Reading mutations in a nanobody designed against a CENP-V/GFA domain protein

The target, a CENP-V/GFA domain-containing protein from Sphingomonadales: MNSALSATCHCGAVGITIPAAPDYLNDCNCSLCVTRGGLWGYFSPADVTISGETHGYIRADLKQAALSTHWCAHCGSTTHWTALDPAYDRMGVNMRLFDPAAYARVEIRPIDGRSWEG

The starting nanobody: QVQLVESGGGLVQAGGSLRLSCGASGTSIREIVMGWYRQASGKQRELVASIDFDGTTKYADSVKGRFTISRDNAKNTVYLQMNSLKPEDTAVYYCKALKVRHHRAEDYWGQGTQVTVSS

The two are predicted to dock like this:
Amino acid sequence: MNSALSATCHCGAVGITIPAAPDYLNDCNCSLCVTRGGLWGYFSPADVTISGETHGYIRADLKQAALSTHWCAHCGSTTHWTALDPAYDRMGVNMRLFDPAAYARVEIRPIDGRSWEG
Amino acid sequence: QVQLVESGGGLVQAGGSLRLSCGASGTSIREIVMGWYRQASGKQRELVASIDFDGTTKYADSVKGRFTISRDNAKNTVYLQMNSLKPEDTAVYYCKALKVRHHRAEDYWGQGTQVTVSS
């Protein structure tokens, strides 16, 4: 049984706790994700605890956005994304905040999000 | 292209049961979030139940313990089992498919099926 993992943003103001390392990581190449540097573990929001203040961005260039992408209000570290529709029981946690050893053996799946922008 | 067709609605007495079906065509529901919404006359459409593609379900408080959402990916169909029906459950019930491709979302709606619960 895996133990819960915790991490913070660089300045410590935002904390994230997840129940275990994710089954895989999504590495998206879309125009937003490449500039935010996120490496996404997917979880149900009910299983993730986040503390501290974050700012969100909903992609304004999409006909219908699915997500709000967040970062620490103080240091700017990319933290997580949340779903805009409550029926989508997913959130993304930026695993780069965690000790690399915690996800060293986790499969990384490239996501061609850039092909979906057009 | 994506089409959703609801069935199973009708008139039922309070305390009774109905099973709604939503058949999908033009896409597989295997990787799609499915949900049931309802709209009573003069009210806003509200989420009743949703089921994610990993089987995780969510329910409105007003229906917990009485309604069950399920999916059959092989039949490309989603169901809503409604038990212990009350007059306040009277509404048009809509099936919704939410297709999420990373940051991009697409919504598809059925035409709705009427459920009327008489006292």

Residues are numbered sequentially along each chain, without an antibody scheme. Every structure and binding outcome here is computed from a model, not measured.

The site spans helices, strands and loops. The binder's CDR3 runs past the target's Gln64 to Leu67 and reaches Cys28 and Trp116, while CDR1 and CDR2 face a target loop from Asp85 to Arg90. Each variant is built on the current lead and compared with it, beginning with the starting nanobody.

The first variant is R101H+D107S. The binder's Arg101 rests against target Trp116, and its Asp107 hydrogen-bonds to target Gln64 while sitting near the like-charged Asp85. Under this variant, interaction with the target is predicted to be favoured, and it becomes the current lead. His101 stays against Trp116, and Ser107 bonds to Gln64 through both backbone and side chain. Framework residues Tyr37 and Leu47 engage the target's Asp85 to Ala87, although binder Lys58 loses its salt bridge to Asp89. Relief of charge repulsion is a plausible reason, but the two mutations cannot be credited separately.

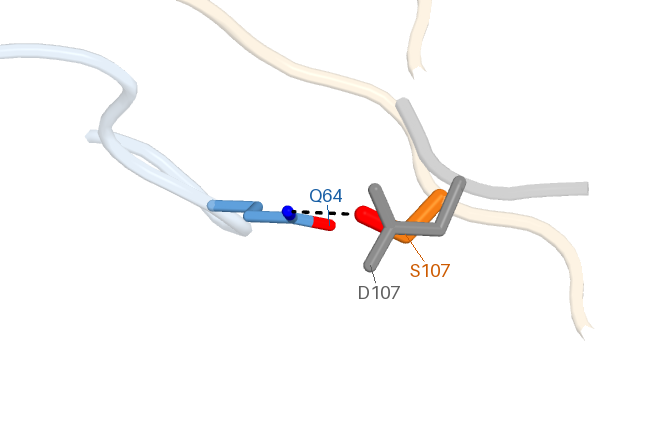
D107S beside target Gln64, with the old side chain gray, the new one orange and target residues blue. Each close-up shows one of several predicted models, with close polar atoms joined by dashes; the description keeps to bonds found in a majority of the models.

D54E lengthens a CDR2 aspartate that forms a salt bridge with target Arg90. Predicted binding is about flat against the current lead, which stays. Glu54 only grazes Arg90, and the bridge from binder Asp52 disappears too, so these charge pairs seem to contribute little.

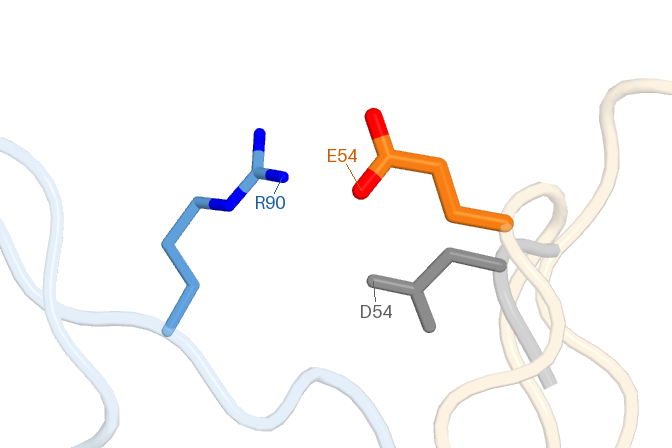
D54E with target Arg90.

The binder is next changed by L98N, at a CDR3 leucine lying against target Asp85. What follows is a large predicted impairment, and the mutation is dropped. The model cannot place this variant reliably, leaving no new contacts to read. A shorter, polar side chain may lack the shape and nonpolar surface that leucine supplies.

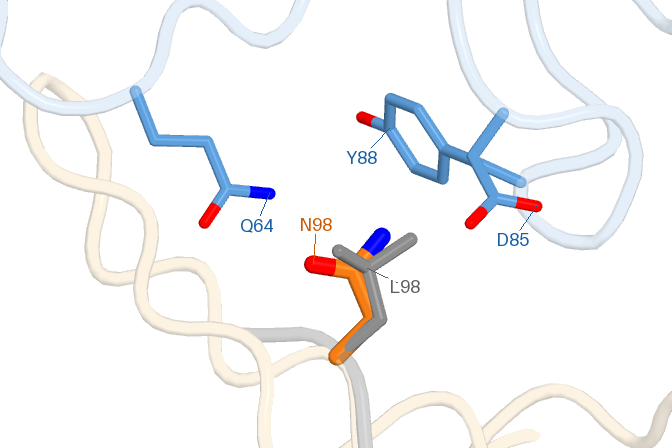
L98N laid onto the earlier design's pose, with target Gln64, Asp85 and Tyr88.

S107L replaces the CDR3 serine that hydrogen-bonds to target Gln64. According to the prediction, this variant binds far worse than the current lead and is discarded. Leu107 touches Gln64 without bonding to it, and the Tyr37 and Leu47 framework contacts vanish, though binder Lys58 regains its salt bridge. The target's glutamine amide probably needs a polar partner here.

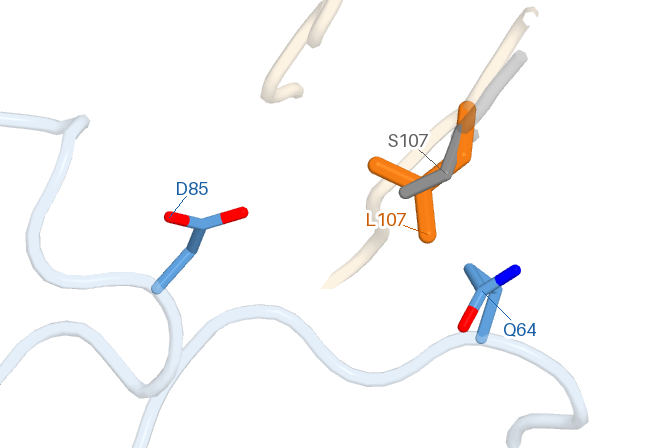
S107L with target Gln64 and Asp85.

D52G+H103T changes two binder loops. Asp52 in CDR2 pairs with target Arg90, while His103 in CDR3 contacts Arg59 and Leu67 and makes a backbone hydrogen bond with Ala66. The interface is expected to become much weaker, so neither mutation is kept. No trustworthy binding arrangement emerges, and this variant alone cannot say which change is responsible.

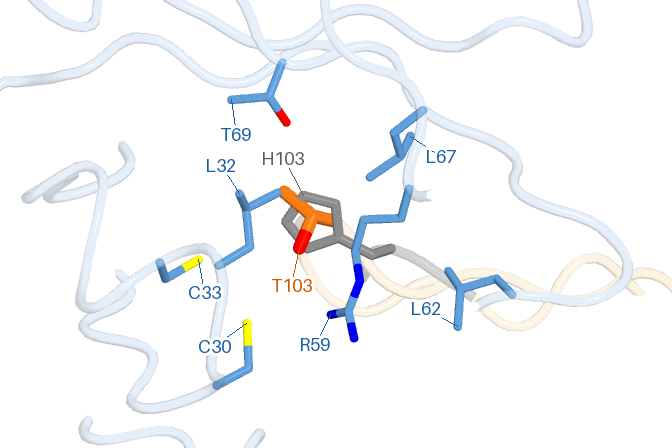
H103T among target Cys30, Leu32, Cys33, Arg59, Leu62, Leu67 and Thr69.

A105N alters a CDR3 alanine that sits against target Gln64 and Ala66, backbone bonded to backbone with Gln64. Its computed effect on binding is strongly negative, and the lead is unchanged. The model finds no dependable complex. Backbone pairing brings two chains close together, so there may be little room for more than a methyl group.

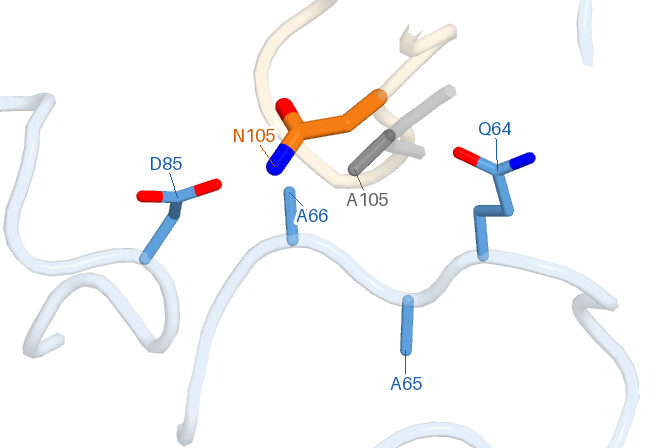
A105N with target Gln64, Ala65, Ala66 and Asp85.

One position along CDR3, E106S replaces a glutamate that only brushes target Gln64. Interaction with the target is predicted to be essentially unaffected, and Glu106 stays. Serine makes the same marginal contact, suggesting that this side chain has little part in the interface.

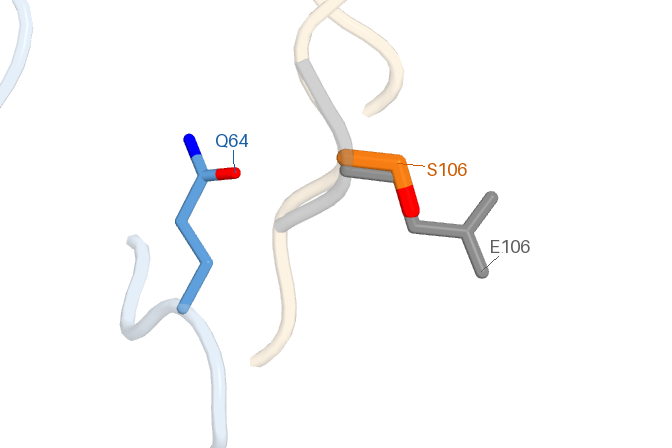
E106S with target Gln64.

R104W swaps a CDR3 arginine that, in the current lead, lightly touches target Leu62, Gln64, Ala66 and Trp116. Predicted binding goes up, and this becomes the current lead. Trp104 settles against Leu62, Gly113, Trp116 and Glu117, and binder Lys58 regains contact with Asp89. A broad, rigid indole probably covers this partly hydrophobic patch better than a flexible, charged chain.

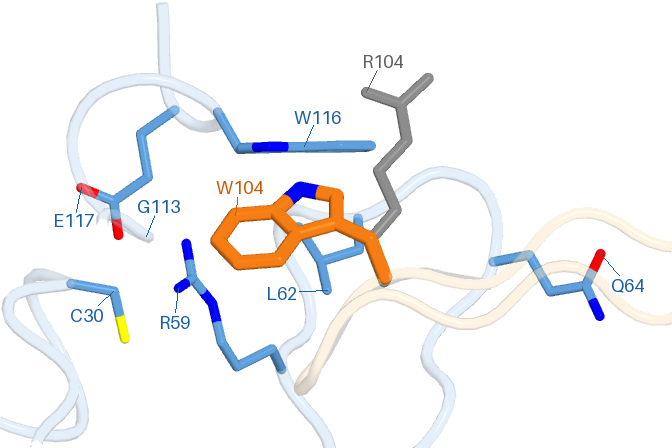
R104W among target Cys30, Arg59, Leu62, Gln64, Gly113, Trp116 and Glu117.

S50Y changes a CDR2 serine that touches target Ala87 and hydrogen-bonds to its backbone. A large impairment is predicted, and the variant is set aside. Tyr50 reaches Tyr88 and the Asp89 backbone instead, and binder Asp52 and Phe53 gain contacts. However, binder Val33 loses Ala87, and Leu47 and Lys58 lose Pro86. The ring seems too large, pushing the binder out of its close fit with this loop.

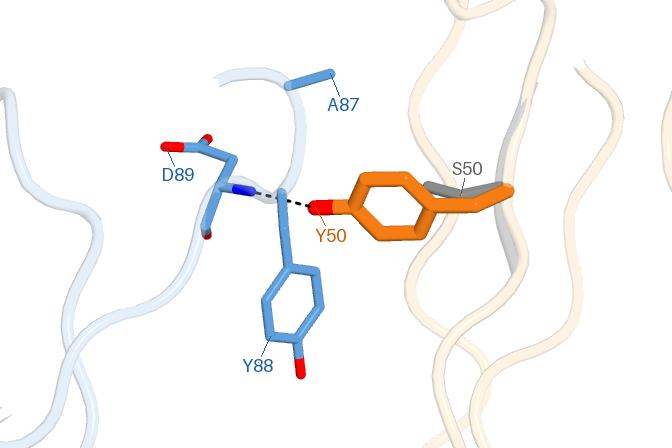
S50Y with target Ala87, Tyr88 and Asp89, the old binder laid onto the new pose.

H103D replaces the CDR3 histidine now nestled against target Cys33, Arg59 and Leu67, with a backbone bond to Ala66. The prediction has it binding far worse than the current lead, so His103 stays. The complex is too uncertain to interpret. Although Arg59 might seem a natural partner for an acid, aspartate is costly to bury and probably cannot reproduce the ring's fit.

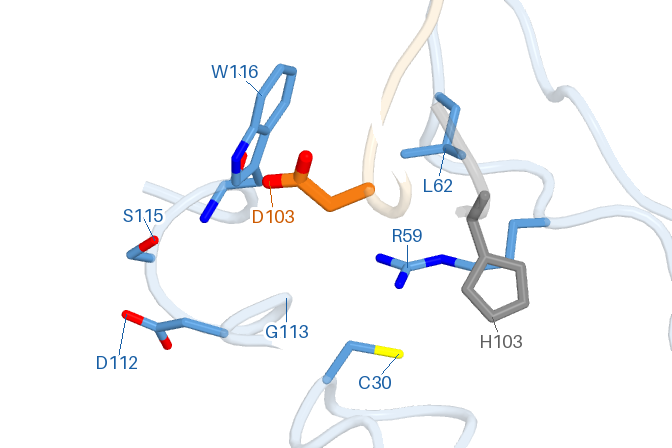
H103D laid onto the earlier design's pose, with target Cys30, Arg59, Leu62, Asp112, Gly113, Ser115 and Trp116.

D52G by itself removes the CDR2 side chain that bridges to target Arg90. The modelled interface becomes neither appreciably stronger nor weaker, and the lead stays. Gly52 makes no consistent target contact, so that salt bridge looks dispensable. This points to H103T as the likely problem in the earlier pair, though the lead has changed since.

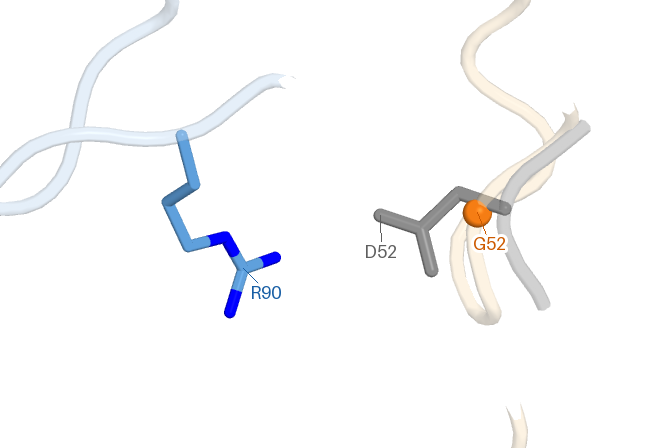
D52G with target Arg90.

A105M puts a long, nonpolar side chain in place of the CDR3 alanine beside target Gln64 and Ala66. The predicted effect is strongly negative, and it is not kept. Met105 preserves the local contacts and binder His103 gains Cys30, but His101 loses a hydrogen bond to target Trp116, and Trp104 loses Gly113 and Glu117. Extra bulk apparently displaces the neighbouring loop residues, which would fit the asparagine result too.

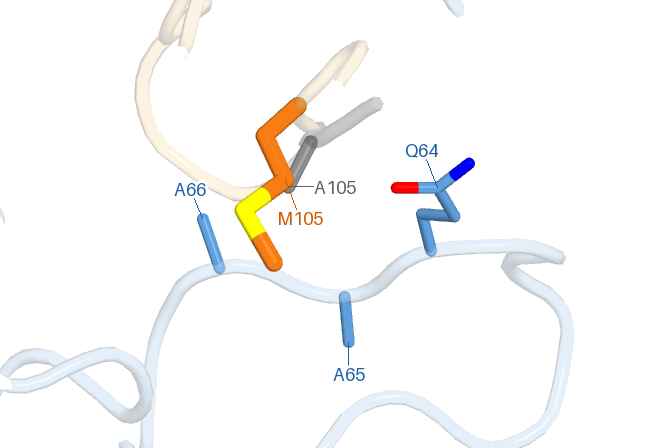
A105M with target Gln64, Ala65 and Ala66.

L98M+A105M changes that same alanine along with the CDR3 leucine against target Asp85. Interaction is predicted to be heavily disfavoured, and both are dropped. Met98 moves to Ala87, which binder Val33 no longer touches. Met105 keeps its backbone bond but loses its snug fit with Gln64, while binder His103 gains Cys30 and Leu32. Since A105M alone suffices for a large predicted loss, this says little about Met98.

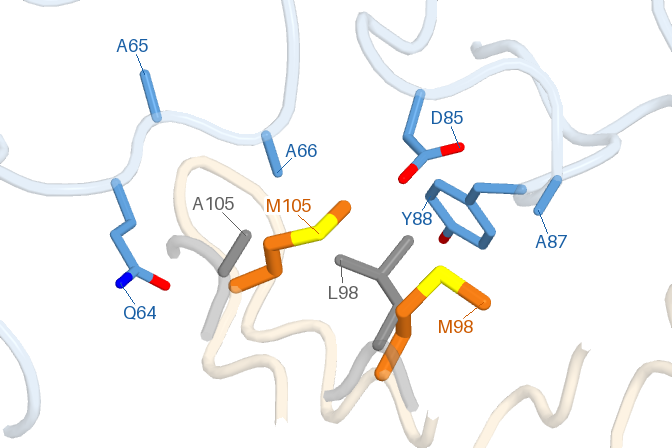
L98M+A105M with target Gln64, Ala65, Ala66, Asp85, Ala87 and Tyr88.

V33F+L98Y introduces two aromatics, replacing the CDR1 valine against target Ala87 and Tyr88 and the CDR3 leucine against Asp85. Predicted binding falls far below the current lead, which stands. The model gives no credible placement. Two rings may crowd the same target loop, but their effects cannot be separated.

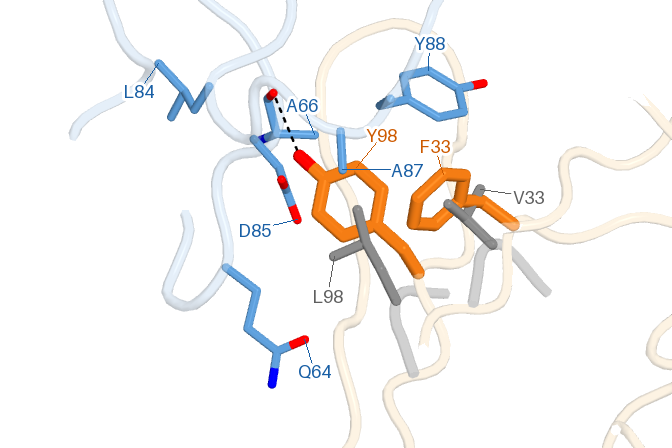
V33F+L98Y with target Gln64, Ala66, Leu84, Asp85, Ala87 and Tyr88.

The binder is then changed by K58R+S107G. Its CDR2 Lys58 bonds to the backbone of target Pro86 and touches Asp89, and its Ser107 bonds to Gln64. The predicted result is a severe impairment, so neither carries forward. Arg58 forms a salt bridge with Asp89 but gives up the Pro86 bond, and Gly107 hardly reaches Gln64. Either loss could matter, and the new charge pair does not appear to compensate.

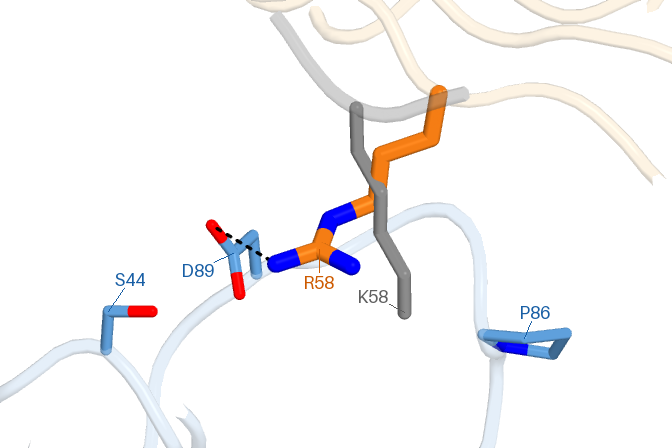
K58R with target Ser44, Pro86 and Asp89.

H101M replaces the CDR3 histidine that both rests on target Trp116 and hydrogen-bonds to it. This variant is predicted to bind worse than the current lead and is not adopted. Met101 touches Trp116 and adds Ile111, but the hydrogen bond is gone. Added nonpolar contact seems an incomplete substitute for it.

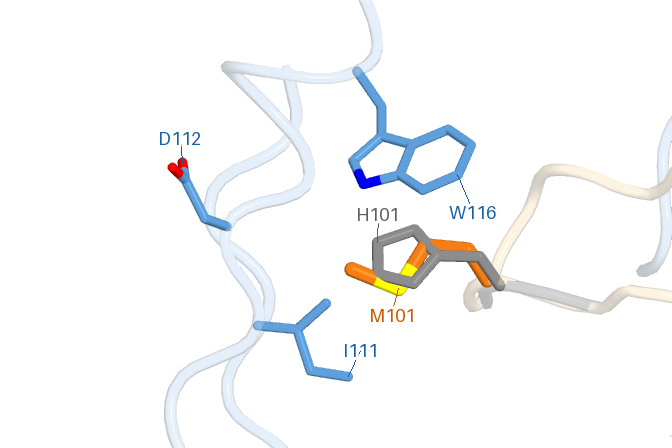
H101M with target Ile111, Asp112 and Trp116.

H102V changes a CDR3 histidine enclosed by target Cys28, Cys33, Trp40, Leu67, Trp81 and Ile111, and hydrogen-bonded to Tyr42. The interface is expected to become far weaker, so the histidine stays. The model no longer settles on a binding mode. Valine is hydrophobic like the pocket, but it is probably too short to fill it, and its side chain cannot bond to Tyr42.

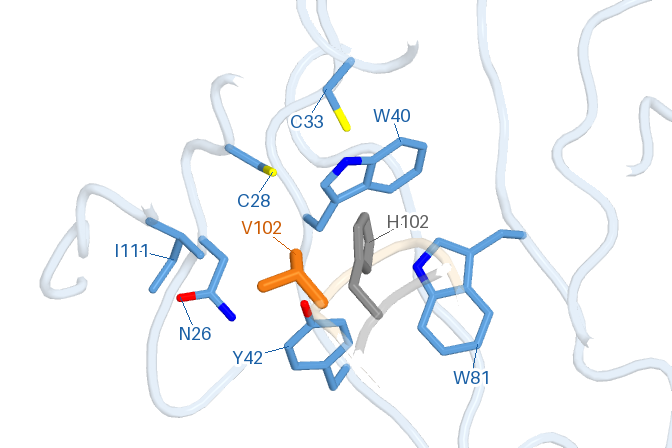
H102V among target Asn26, Cys28, Cys33, Trp40, Tyr42, Trp81 and Ile111.

T56G removes a CDR2 threonine side chain that just skims target Asp89. The predicted effect on binding is positive, and this becomes the current lead. Gly56 has no lasting target contact, so the contacts do not explain the gain. Greater backbone freedom in CDR2 is one possibility.

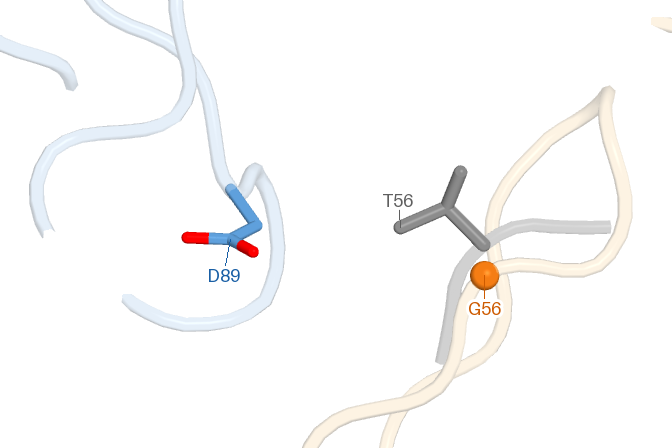
T56G with target Asp89.

H103V+S107H changes two CDR3 residues: the histidine against target Cys33, Arg59 and Leu67, and the serine bonded to Gln64. Interaction is predicted to be strongly disfavoured, and the lead is retained. Val103 keeps the Ala66 backbone bond but trades the other contacts for Leu62, while His107 touches Gln64 without bonding. Binder Leu98 gains Tyr88, but Lys58 loses Asp89, His101 loses its Trp116 bond and Trp104 loses Leu62. Both positions give up their original interactions, so either could be responsible.

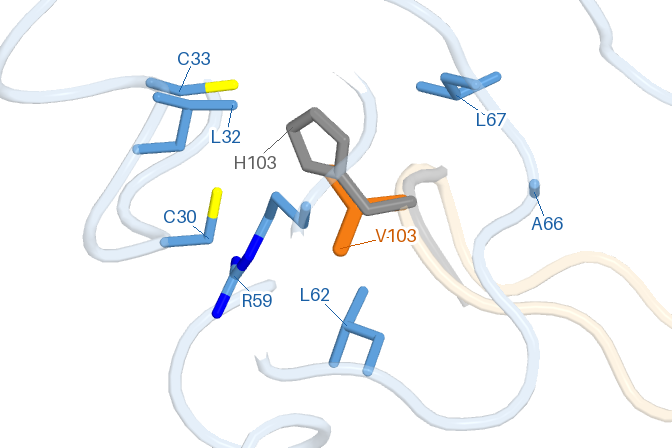
H103V among target Cys30, Leu32, Cys33, Arg59, Leu62, Ala66 and Leu67.

The best design overall is T56G+R101H+R104W+D107S, predicted to bind far better than the start, with a confidently modelled interface: QVQLVESGGGLVQAGGSLRLSCGASGTSIREIVMGWYRQASGKQRELVASIDFDGGTKYADSVKGRFTISRDNAKNTVYLQMNSLKPEDTAVYYCKALKVHHHWAESYWGQGTQVTVSS

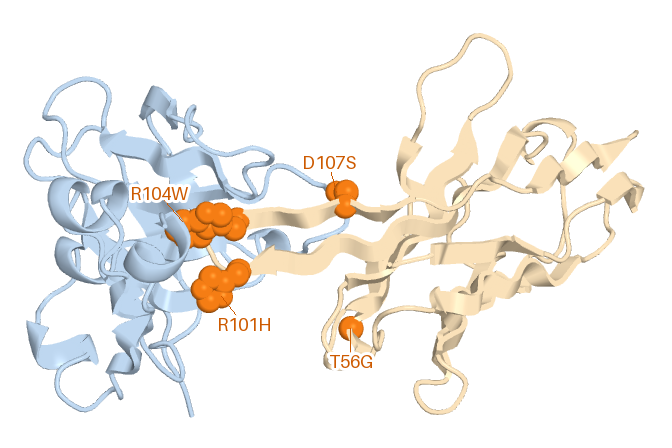
The whole final complex, target pale blue and binder pale orange, with side chains that differ from the start as orange spheres.

For this target, the predictions favour an interface carried mainly by CDR3. They favour histidine at binder position 102, filling the cysteine- and tryptophan-lined pocket and bonding to target Tyr42, and another at 103, against Arg59 and Leu67. Around target Trp116, they prefer a hydrogen-bonding ring at 101 and a large aromatic at 104. Beside target Gln64, they favour tiny alanine at 105 and a small, neutral hydrogen-bonding residue, serine, at 107.

Along the target's Asp85 to Asp89 loop, the preferred fit uses leucine at binder position 98 and a small serine at 50, supported by Val33, Tyr37, Leu47, Lys58 and Lys96, whose individual contributions are not isolated. Glycine is favoured at 56, while position 106 and the salt bridges to target Arg90 look tolerant. The changes the predictions discourage are adding bulk at 50, 105 or 107, putting asparagine at 98, and giving up the histidine rings at 101, 102 or 103.